# A nanobody against a winged helix domain-containing protein

A greasy leucine sits in a loop between two strands, in a site that also offers acidic and basic side chains. That site belongs to our target, a conserved virulence factor B-like winged helix domain-containing protein.

Here is the target: MELQEGDKVDLIIGVQTALGYTVLINETYEGLLYNNEVFSDVEEGMKTYGYIKKIREDEKIDVSLRPQGFKNVIDEDVEKILRKLEEKGPLMLTDKSSPEAIKFRLQMSKKAFKRAVGSLYKQRKIQIFEDRIELIKKN

And here is our starting nanobody: QVQLVESGGGLVQAGGSLRLSCAASGFTSPPDVAAWYRQAPGKEREWVAAISWSGGETKYADSVKGRFTISRDNAKNTVYLQMNSLKPEDTAVYYCYVFSRRSYWGQGTQVTVSA

Backbone model:
């Protein structure tokens, strides 16, 4: 099978079923778009993009209209901060740091830094201290 | 090879009942869903009822709710449509539909409801 979970694919919407809609994937494979993944009006024959959500053990394919997993939804600013934390340990920057320090250390604006740090904090991936931020370790 | 064989159609007076059967064979794994569609002369094919294979969840078109019941016998790989209180408007060719890795359609069975 040429498809992998997370792949972006072309979809043609097929028939309605009890579980959702059938779909034709890249004009070659068939799969299911489940009702709980349908967030807008769809109709038979509609062409759209989607993503491989799961390839089941019996090779049946489930799709979604949204990007799948962390690797398929990447915020450049968030990823840059995570990479620095993983490679270099604690980051000696906070919301109190000057825009110049943030730009020098991370090559991003202070506005972008605050947004990205806020997102990581809400995701419980970092701890924020008075003088630094650190990854939350899962032991 | 996957095959779907419908049976149980025929001529019936309004108010009567019929039971359609669809025997499925040739699947290498259990299907995900089955459904019945119908097409009257001069009309587009319309969805009638659907059932999930494993969970037994059912859905019905508004025009048949309370009159038709879809069911399945997984041991026999057979899907049924019990049609009660039939109306002339139910006259159509009824098609069995099954989805597994792909869509499969039966040949159709004629249901005719006389006034």
């Amino acid at each position: 099978m040429e498809l992998q979970e997370g792949d972006k694919v072309d979809l043609i919407i097929g028939v309605q079923t009890a579980l959702g809609y059938t779909v034709l994937i890249n004009e070659t494979y068939e799969g299911l778009l489940y009702n709980n993944e349908v967030f807008s009006d769809v109709e038979e024959g509609m062409k759209t993009y989607g993503y491989i959500k799961k390839i089941r053990e019996d090779e049946k394919i489930d799709v979604s209209l949204r990007p799948q997993g962390f690797k398929n939804v990447i915020d450049e600013d968030v990823e840059k901060i995570l990479r620095k934390l993983e490679e270099k340990g604690p980051l000696m920057l906070t919301d109190k740091s000057s825009p110049e320090a943030i730009k020098f250390r991370l090559q991003m604006s202070k506005k972008a830094f605050k947004r990205a740090v806020g997102s990581l904090y809400k995701q419980r991936k970092i701890q924020i201290f008075e003088d630094r931020i650190e990854l939350i370790k899962k032991n | 090879q996957v095959q779907l064989v419908e049976s149980g159609g025929g001529l019936v007076q309004a108010g009567g009942s019929l039971r359609l059967s669809c025997a499925a064979s040739g699947f290498t794994s259990p299907p995900d869903v089955a459904a019945w569609y119908r097409q009257a002369p001069g009309k587009e094919r319309e969805w009638v009822a659907a059932i999930s294979w494993s969970g037994g969840e059912t859905k019905y078109a508004d025009s048949v709710k309370g009159r038709f019941t879809i069911s399945r016998d997984n041991a026999k790989n057979t899907v049924y449509l019990q049609m009660n209180s039939l109306k002339p408007e139910d006259t159509a060719v009824y098609y069995c539909y099954v989805f597994s890795r792909r869509s499969y359609w039966g040949q159709g069975t004629q249901v005719t409801v006389s006034a």

Every structure and outcome we discuss is a computer prediction, with nothing measured at the bench. Residues are numbered sequentially along each chain, not by an antibody scheme. Substitutions are always in the nanobody, and each mutant is built on, and compared with, the running best.

## Asp32Gly and Glu57Ser

We begin with Asp32Gly in CDR1 and Glu57Ser in CDR2, and the mutant is predicted to bind worse. Asp32 forms salt bridges with target Arg56 and Lys60, which glycine cannot make, while Glu57 only grazes target Ala18. No reliable pose emerges, and we keep the starting design.

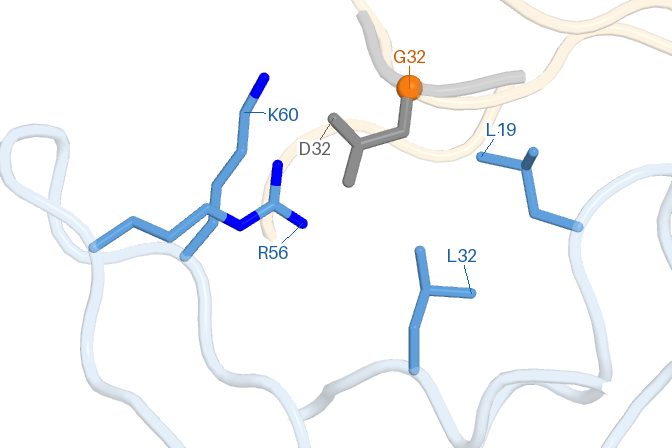
Asp32Gly overlaid on the earlier pose near target Leu32, Arg56 and Lys60, with the old side chain gray, the new residue orange and the target's residues blue. The close-ups each come from a single predicted structure, whose polar contacts are dashed; only those that persist from model to model count as bonds in the text.

## Asp32Thr and Lys59Glu

Pairing Asp32Thr with Lys59Glu in CDR2 makes the modelled interaction far stronger. The pose shifts. Thr32 gives up the salt bridges, hydrogen-bonds to target Glu30 and rests on target Gly31 and Leu32. Glu59 covers target Ala18, as lysine did, and also Leu19, while the binder's Ala35 and Trp47 settle onto target Thr17.

A hydroxyl plausibly suits an acidic neighbour better than a carboxylate does, but we cannot divide the credit. Both substitutions enter the running best.

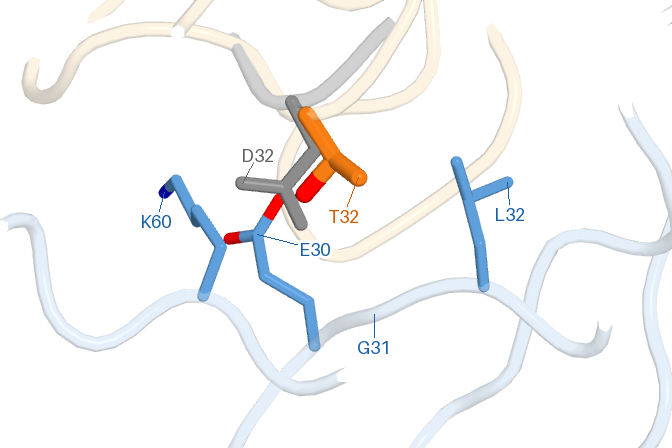
Asp32Thr, with the old binder overlaid on the new pose, beside target Glu30, Gly31, Leu32 and Lys60.

## Ser54Ala and Tyr97Arg

With Ser54Ala in CDR2 and Tyr97Arg in CDR3, the mutant comes out far behind in the prediction. Alanine lacks the hydroxyl that bonds to target Asp58, and arginine brings a charge where tyrosine lies across target Val15, Thr17 and Thr22. Either could matter; the model finds no convincing pose.

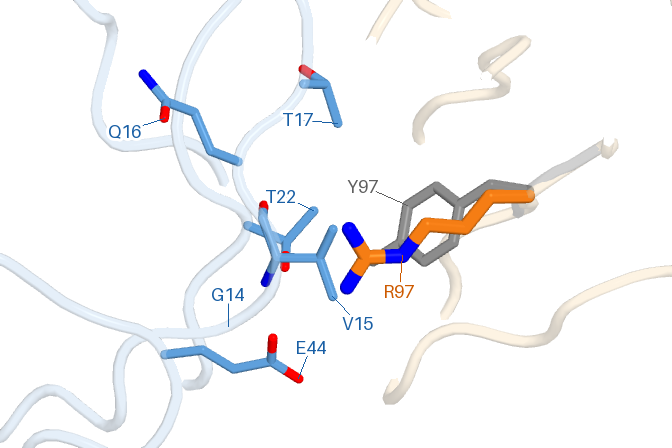
Tyr97Arg overlaid on the earlier pose, near target Val15, Thr17 and Thr22.

## Val33Ile

Val33Ile, in CDR1, is predicted to diminish binding sharply. Valine touches target Leu32, and isoleucine reaches target Thr17 and Leu19 as well. Those contacts don't explain the loss, though the extra carbon may crowd the interface.

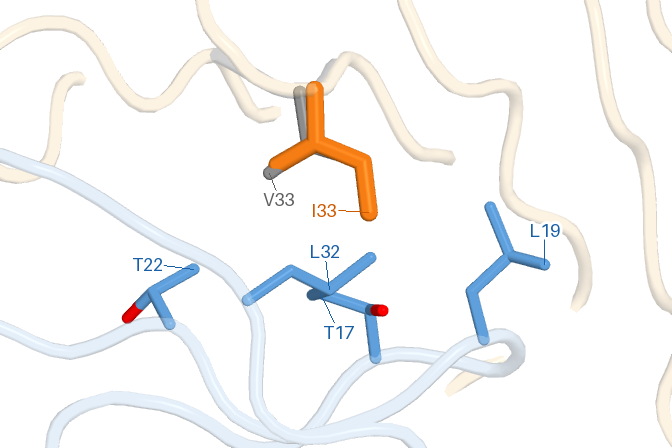
Val33Ile among target Thr17, Leu19, Thr22 and Leu32.

## Pro31Lys and Ser54Thr

Combine Pro31Lys in CDR1 with Ser54Thr, and the mutant underperforms badly in silico. Pro31 only brushes target Glu30 and Lys60, but its ring may brace the loop. Threonine keeps a hydroxyl for target Asp58 while adding a methyl. Without a dependable pose, we cannot tell which substitution hurts.

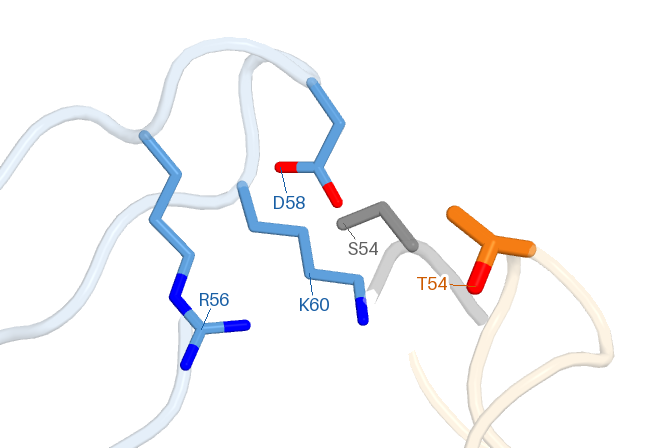
Ser54Thr near target Arg56, Asp58 and Lys60.

## Pro31Asp and Phe99Leu

The modelled interaction gets much weaker with Pro31Asp and, in CDR3, Phe99Leu. The proline goes again, and so does the flat ring lying on target Thr22, Val23 and Glu30. Leucine may cover that surface poorly, but the pose is uncertain and the substitutions are entangled.

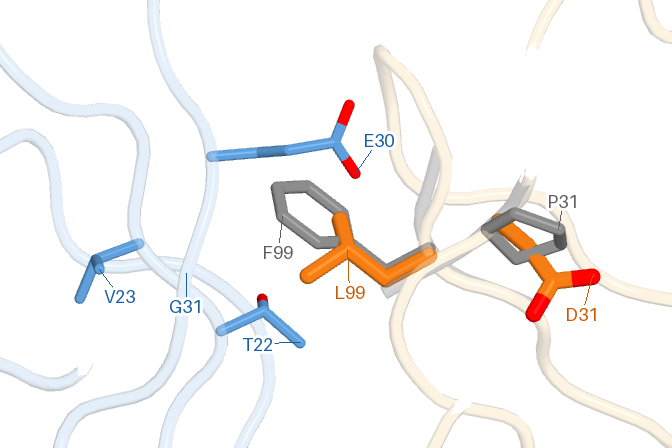
Phe99Leu and Pro31Asp overlaid on the earlier pose, with target Thr22, Val23, Glu30 and Gly31.

## Glu57Ser

Now take Glu57Ser alone: it is predicted to bind worse. Since the pose shifted, Glu57 has a salt bridge with target Arg56 and a hydrogen bond to target Tyr34. Serine merely skims target Leu19, apparently lacking the reach and charge for those partners.

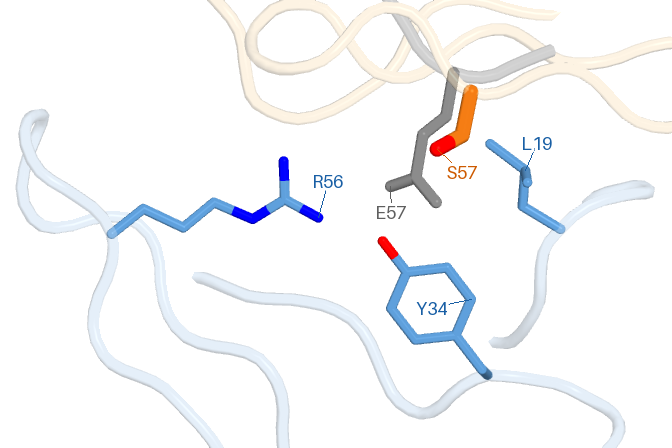
Glu57Ser with target Leu19, Tyr34 and Arg56.

## Tyr97His

Tyr97His falls far behind in the prediction. Histidine is aromatic too, but smaller and more polar, and no trustworthy pose results. We can infer that target Val15, Thr17 and Thr22 prefer tyrosine's broader, more hydrophobic face.

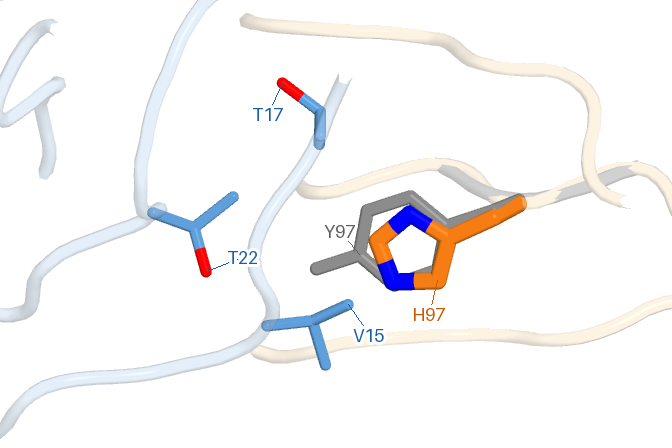
Tyr97His overlaid on the earlier pose, by target Val15, Thr17 and Thr22.

## Ala50Ile

In CDR2, Ala50Ile weakens the modelled interaction. Alanine nestles against target Ala18 and Leu19; isoleucine meets Thr17 and Leu19 instead. The binder's framework Tyr37 loses both target Val15 and its hydrogen bond to the backbone of target Gln16. Despite new contacts elsewhere, the bulk seems to wedge that edge open.

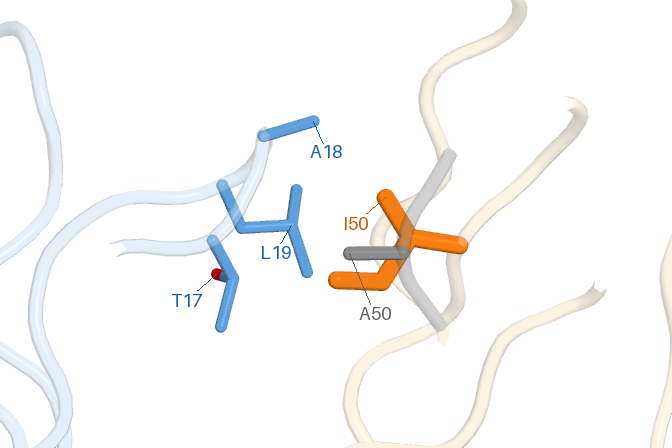
Ala50Ile against target Thr17, Ala18 and Leu19.

## Ser52Thr

Also in CDR2, Ser52Thr is predicted to boost binding. Serine grazes target Leu19, and threonine lightly touches target Leu32 and Tyr34 too. The binder's Glu57 now leans on target Leu19, although its Val33 leaves target Leu32. The methyl may fill a small hydrophobic gap, but such faint contacts are only a partial explanation. This becomes the running best.

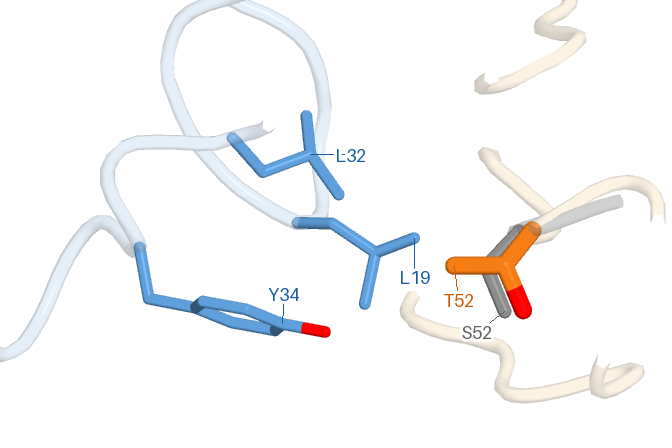
Ser52Thr near target Leu19, Leu32 and Tyr34.

## Glu59Tyr and Tyr97Val

The mutant carrying Glu59Tyr and Tyr97Val is predicted to bind far worse. A bulky ring replaces the glutamate beside target Ala18 and Leu19. Valine offers neither Tyr97's broad face nor the hydrogen bond it now makes to target Thr22. That fits the histidine result, though the pose is unresolved and either substitution could contribute.

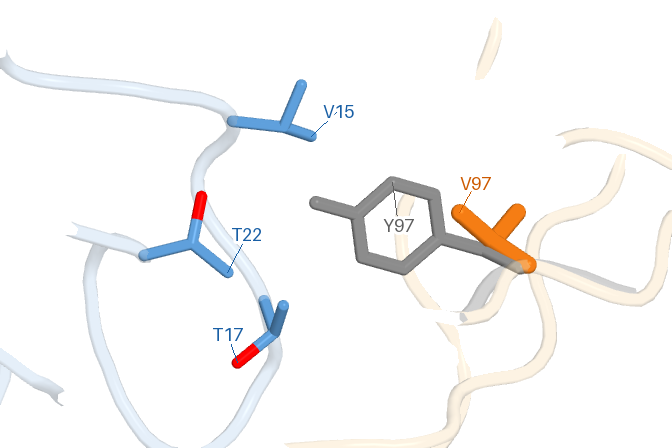
Tyr97Val overlaid on the earlier pose, next to target Val15, Thr17 and Thr22.

## Phe99His

Phe99His underperforms by a wide margin in silico. The nanobody adopts a different pose: histidine leaves target Thr22, Val23 and Glu30, hydrogen-bonds to target Tyr21 and touches target Asn35 and Val38. The original patch probably wants a larger, nonpolar ring.

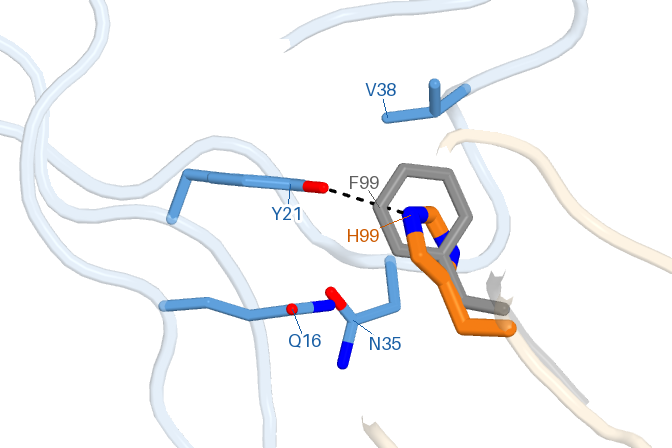
Phe99His, with the old binder overlaid on the new pose, among target Gln16, Tyr21, Asn35 and Val38.

## Ser100Leu

Ser100Leu, in CDR3, leaves predicted binding about the same. Serine skims target Glu30, and leucine adds just a glancing touch on target Lys60. Presumably it buries little, and we keep serine.

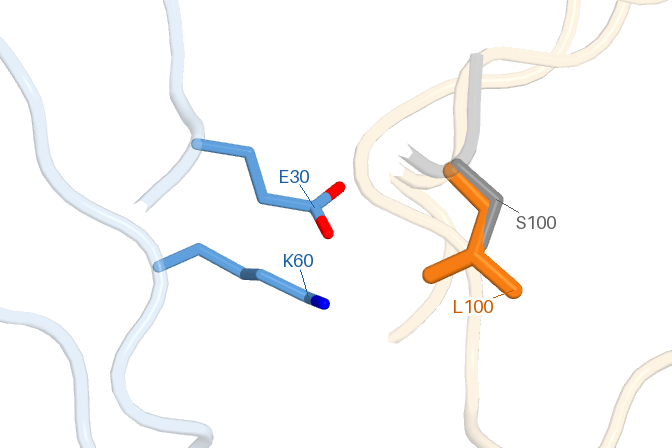
Ser100Leu near target Glu30 and Lys60.

## Ala35Leu and Thr58Val

Ala35Leu in CDR1 and Thr58Val in CDR2 together make the modelled interaction far weaker. Leucine still meets target Thr17, while valine loses threonine's faint touch on target Leu19. The binder's Val33 and Phe99 gain contacts, but its Tyr37 and Trp47 come away from the target's Val15 and Gln16 edge. This resembles Ala50Ile and suggests crowding, though neither substitution is isolated.

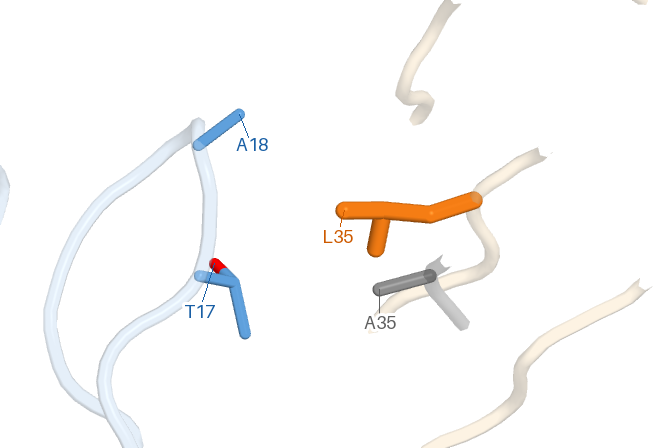
Ala35Leu beside target Thr17 and Ala18.

## Thr32Tyr

Thr32Tyr comes out behind in the prediction. Tyrosine reaches further, hydrogen-bonding to target Asp62 and the backbone of target Ile61. However, threonine's side-chain and backbone hydrogen bonds to target Glu30 disappear, and the binder's Ser54 and Phe99 lose some packing. The compact link to Glu30 appears to be worth more.

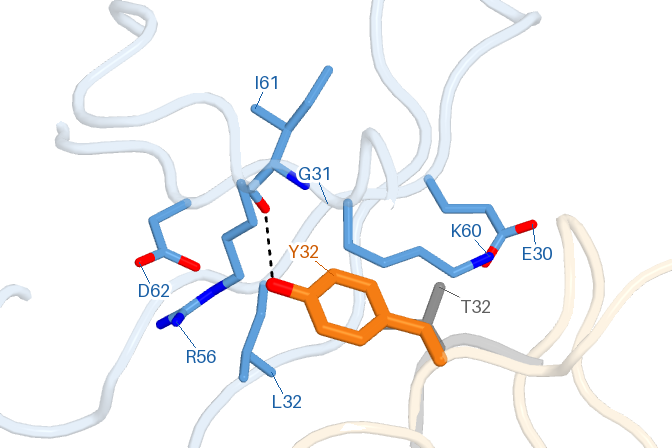
Thr32Tyr with target Glu30, Gly31, Lys60, Ile61 and Asp62.

## Ser54Asn and Ser103Gln

Ser54Asn, with Ser103Gln in CDR3, is predicted to diminish binding greatly. Both serines become larger amides, one at target Asp58 and the other where serine hardly reaches target Val15 and Thr22. Space may be tight, but with no credible pose we cannot say where.

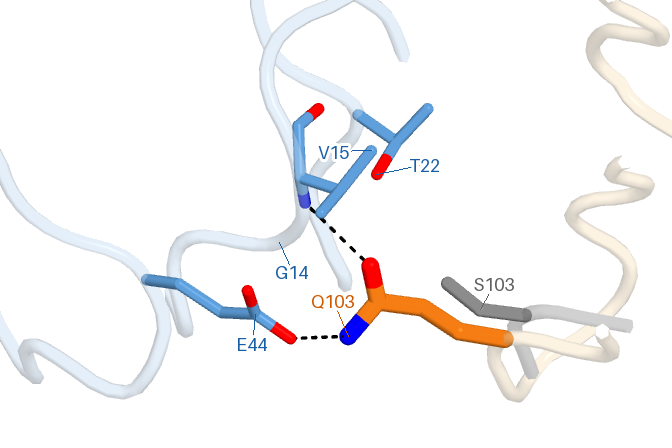
Ser103Gln overlaid on the earlier pose, near target Gly14, Val15, Thr22 and Glu44.

## Ile51Val

With Ile51Val in CDR2, the modelled interaction is essentially unchanged. Either side chain only brushes target Leu19, so the missing carbon probably matters little. Isoleucine stays.

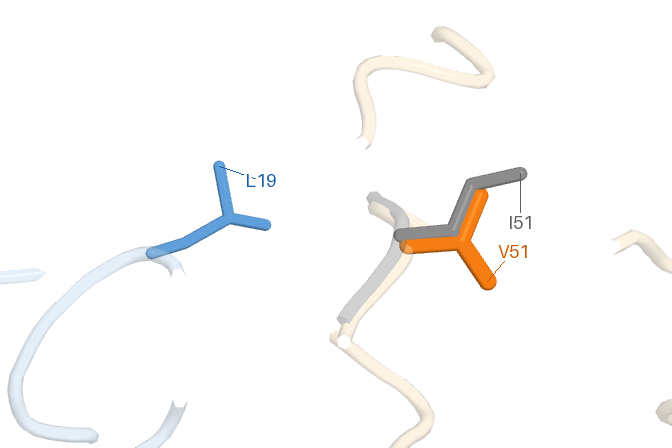
Ile51Val near target Leu19.

## What this target wants

Our best design carries Asp32Thr, Ser52Thr and Lys59Glu. It is predicted to bind far better than the start, with a confidently modelled interface.

Its sequence is: QVQLVESGGGLVQAGGSLRLSCAASGFTSPPTVAAWYRQAPGKEREWVAAITWSGGETEYADSVKGRFTISRDNAKNTVYLQMNSLKPEDTAVYYCYVFSRRSYWGQGTQVTVSA

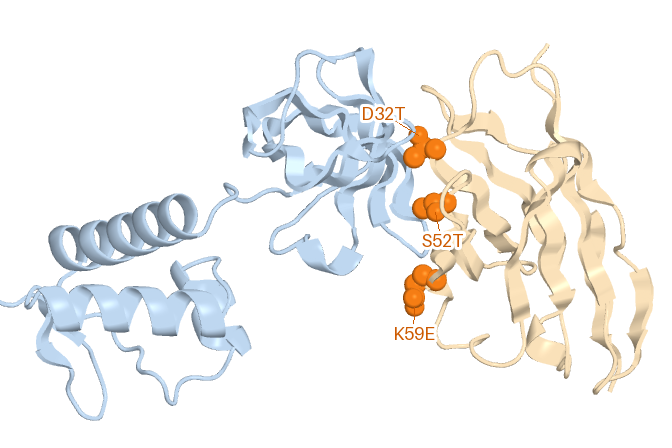
The final complex, with the target pale blue, the binder pale orange and the side chains that differ from the start as orange spheres.

The predictions favor broad aromatic rings in CDR3: Tyr97 over target Val15, Thr17 and Thr22, and Phe99 over target Thr22, Val23 and Glu30. Beside them, the binder's framework Tyr37, Trp47 and Trp105 line the target stretch from Val15 to Ala18.

They also favor well-placed polar groups: the binder's Thr32 at target Glu30, and its Glu57 at target Arg56 and Tyr34. Around target Leu19, they prefer a small Ala50 and a Thr52 in the binder, with Glu59 supported only as Thr32's companion. Every mutant replacing Ser54, which bonds to target Asp58, or Pro31 is predicted to bind far worse, though always with a second substitution.

What should we avoid? The predictions argue against histidine at binder positions 97 and 99, and against extra bulk at 32, 33, 50 and perhaps 35. On this surface, a side chain that touches more of the target can still make the modelled interaction weaker.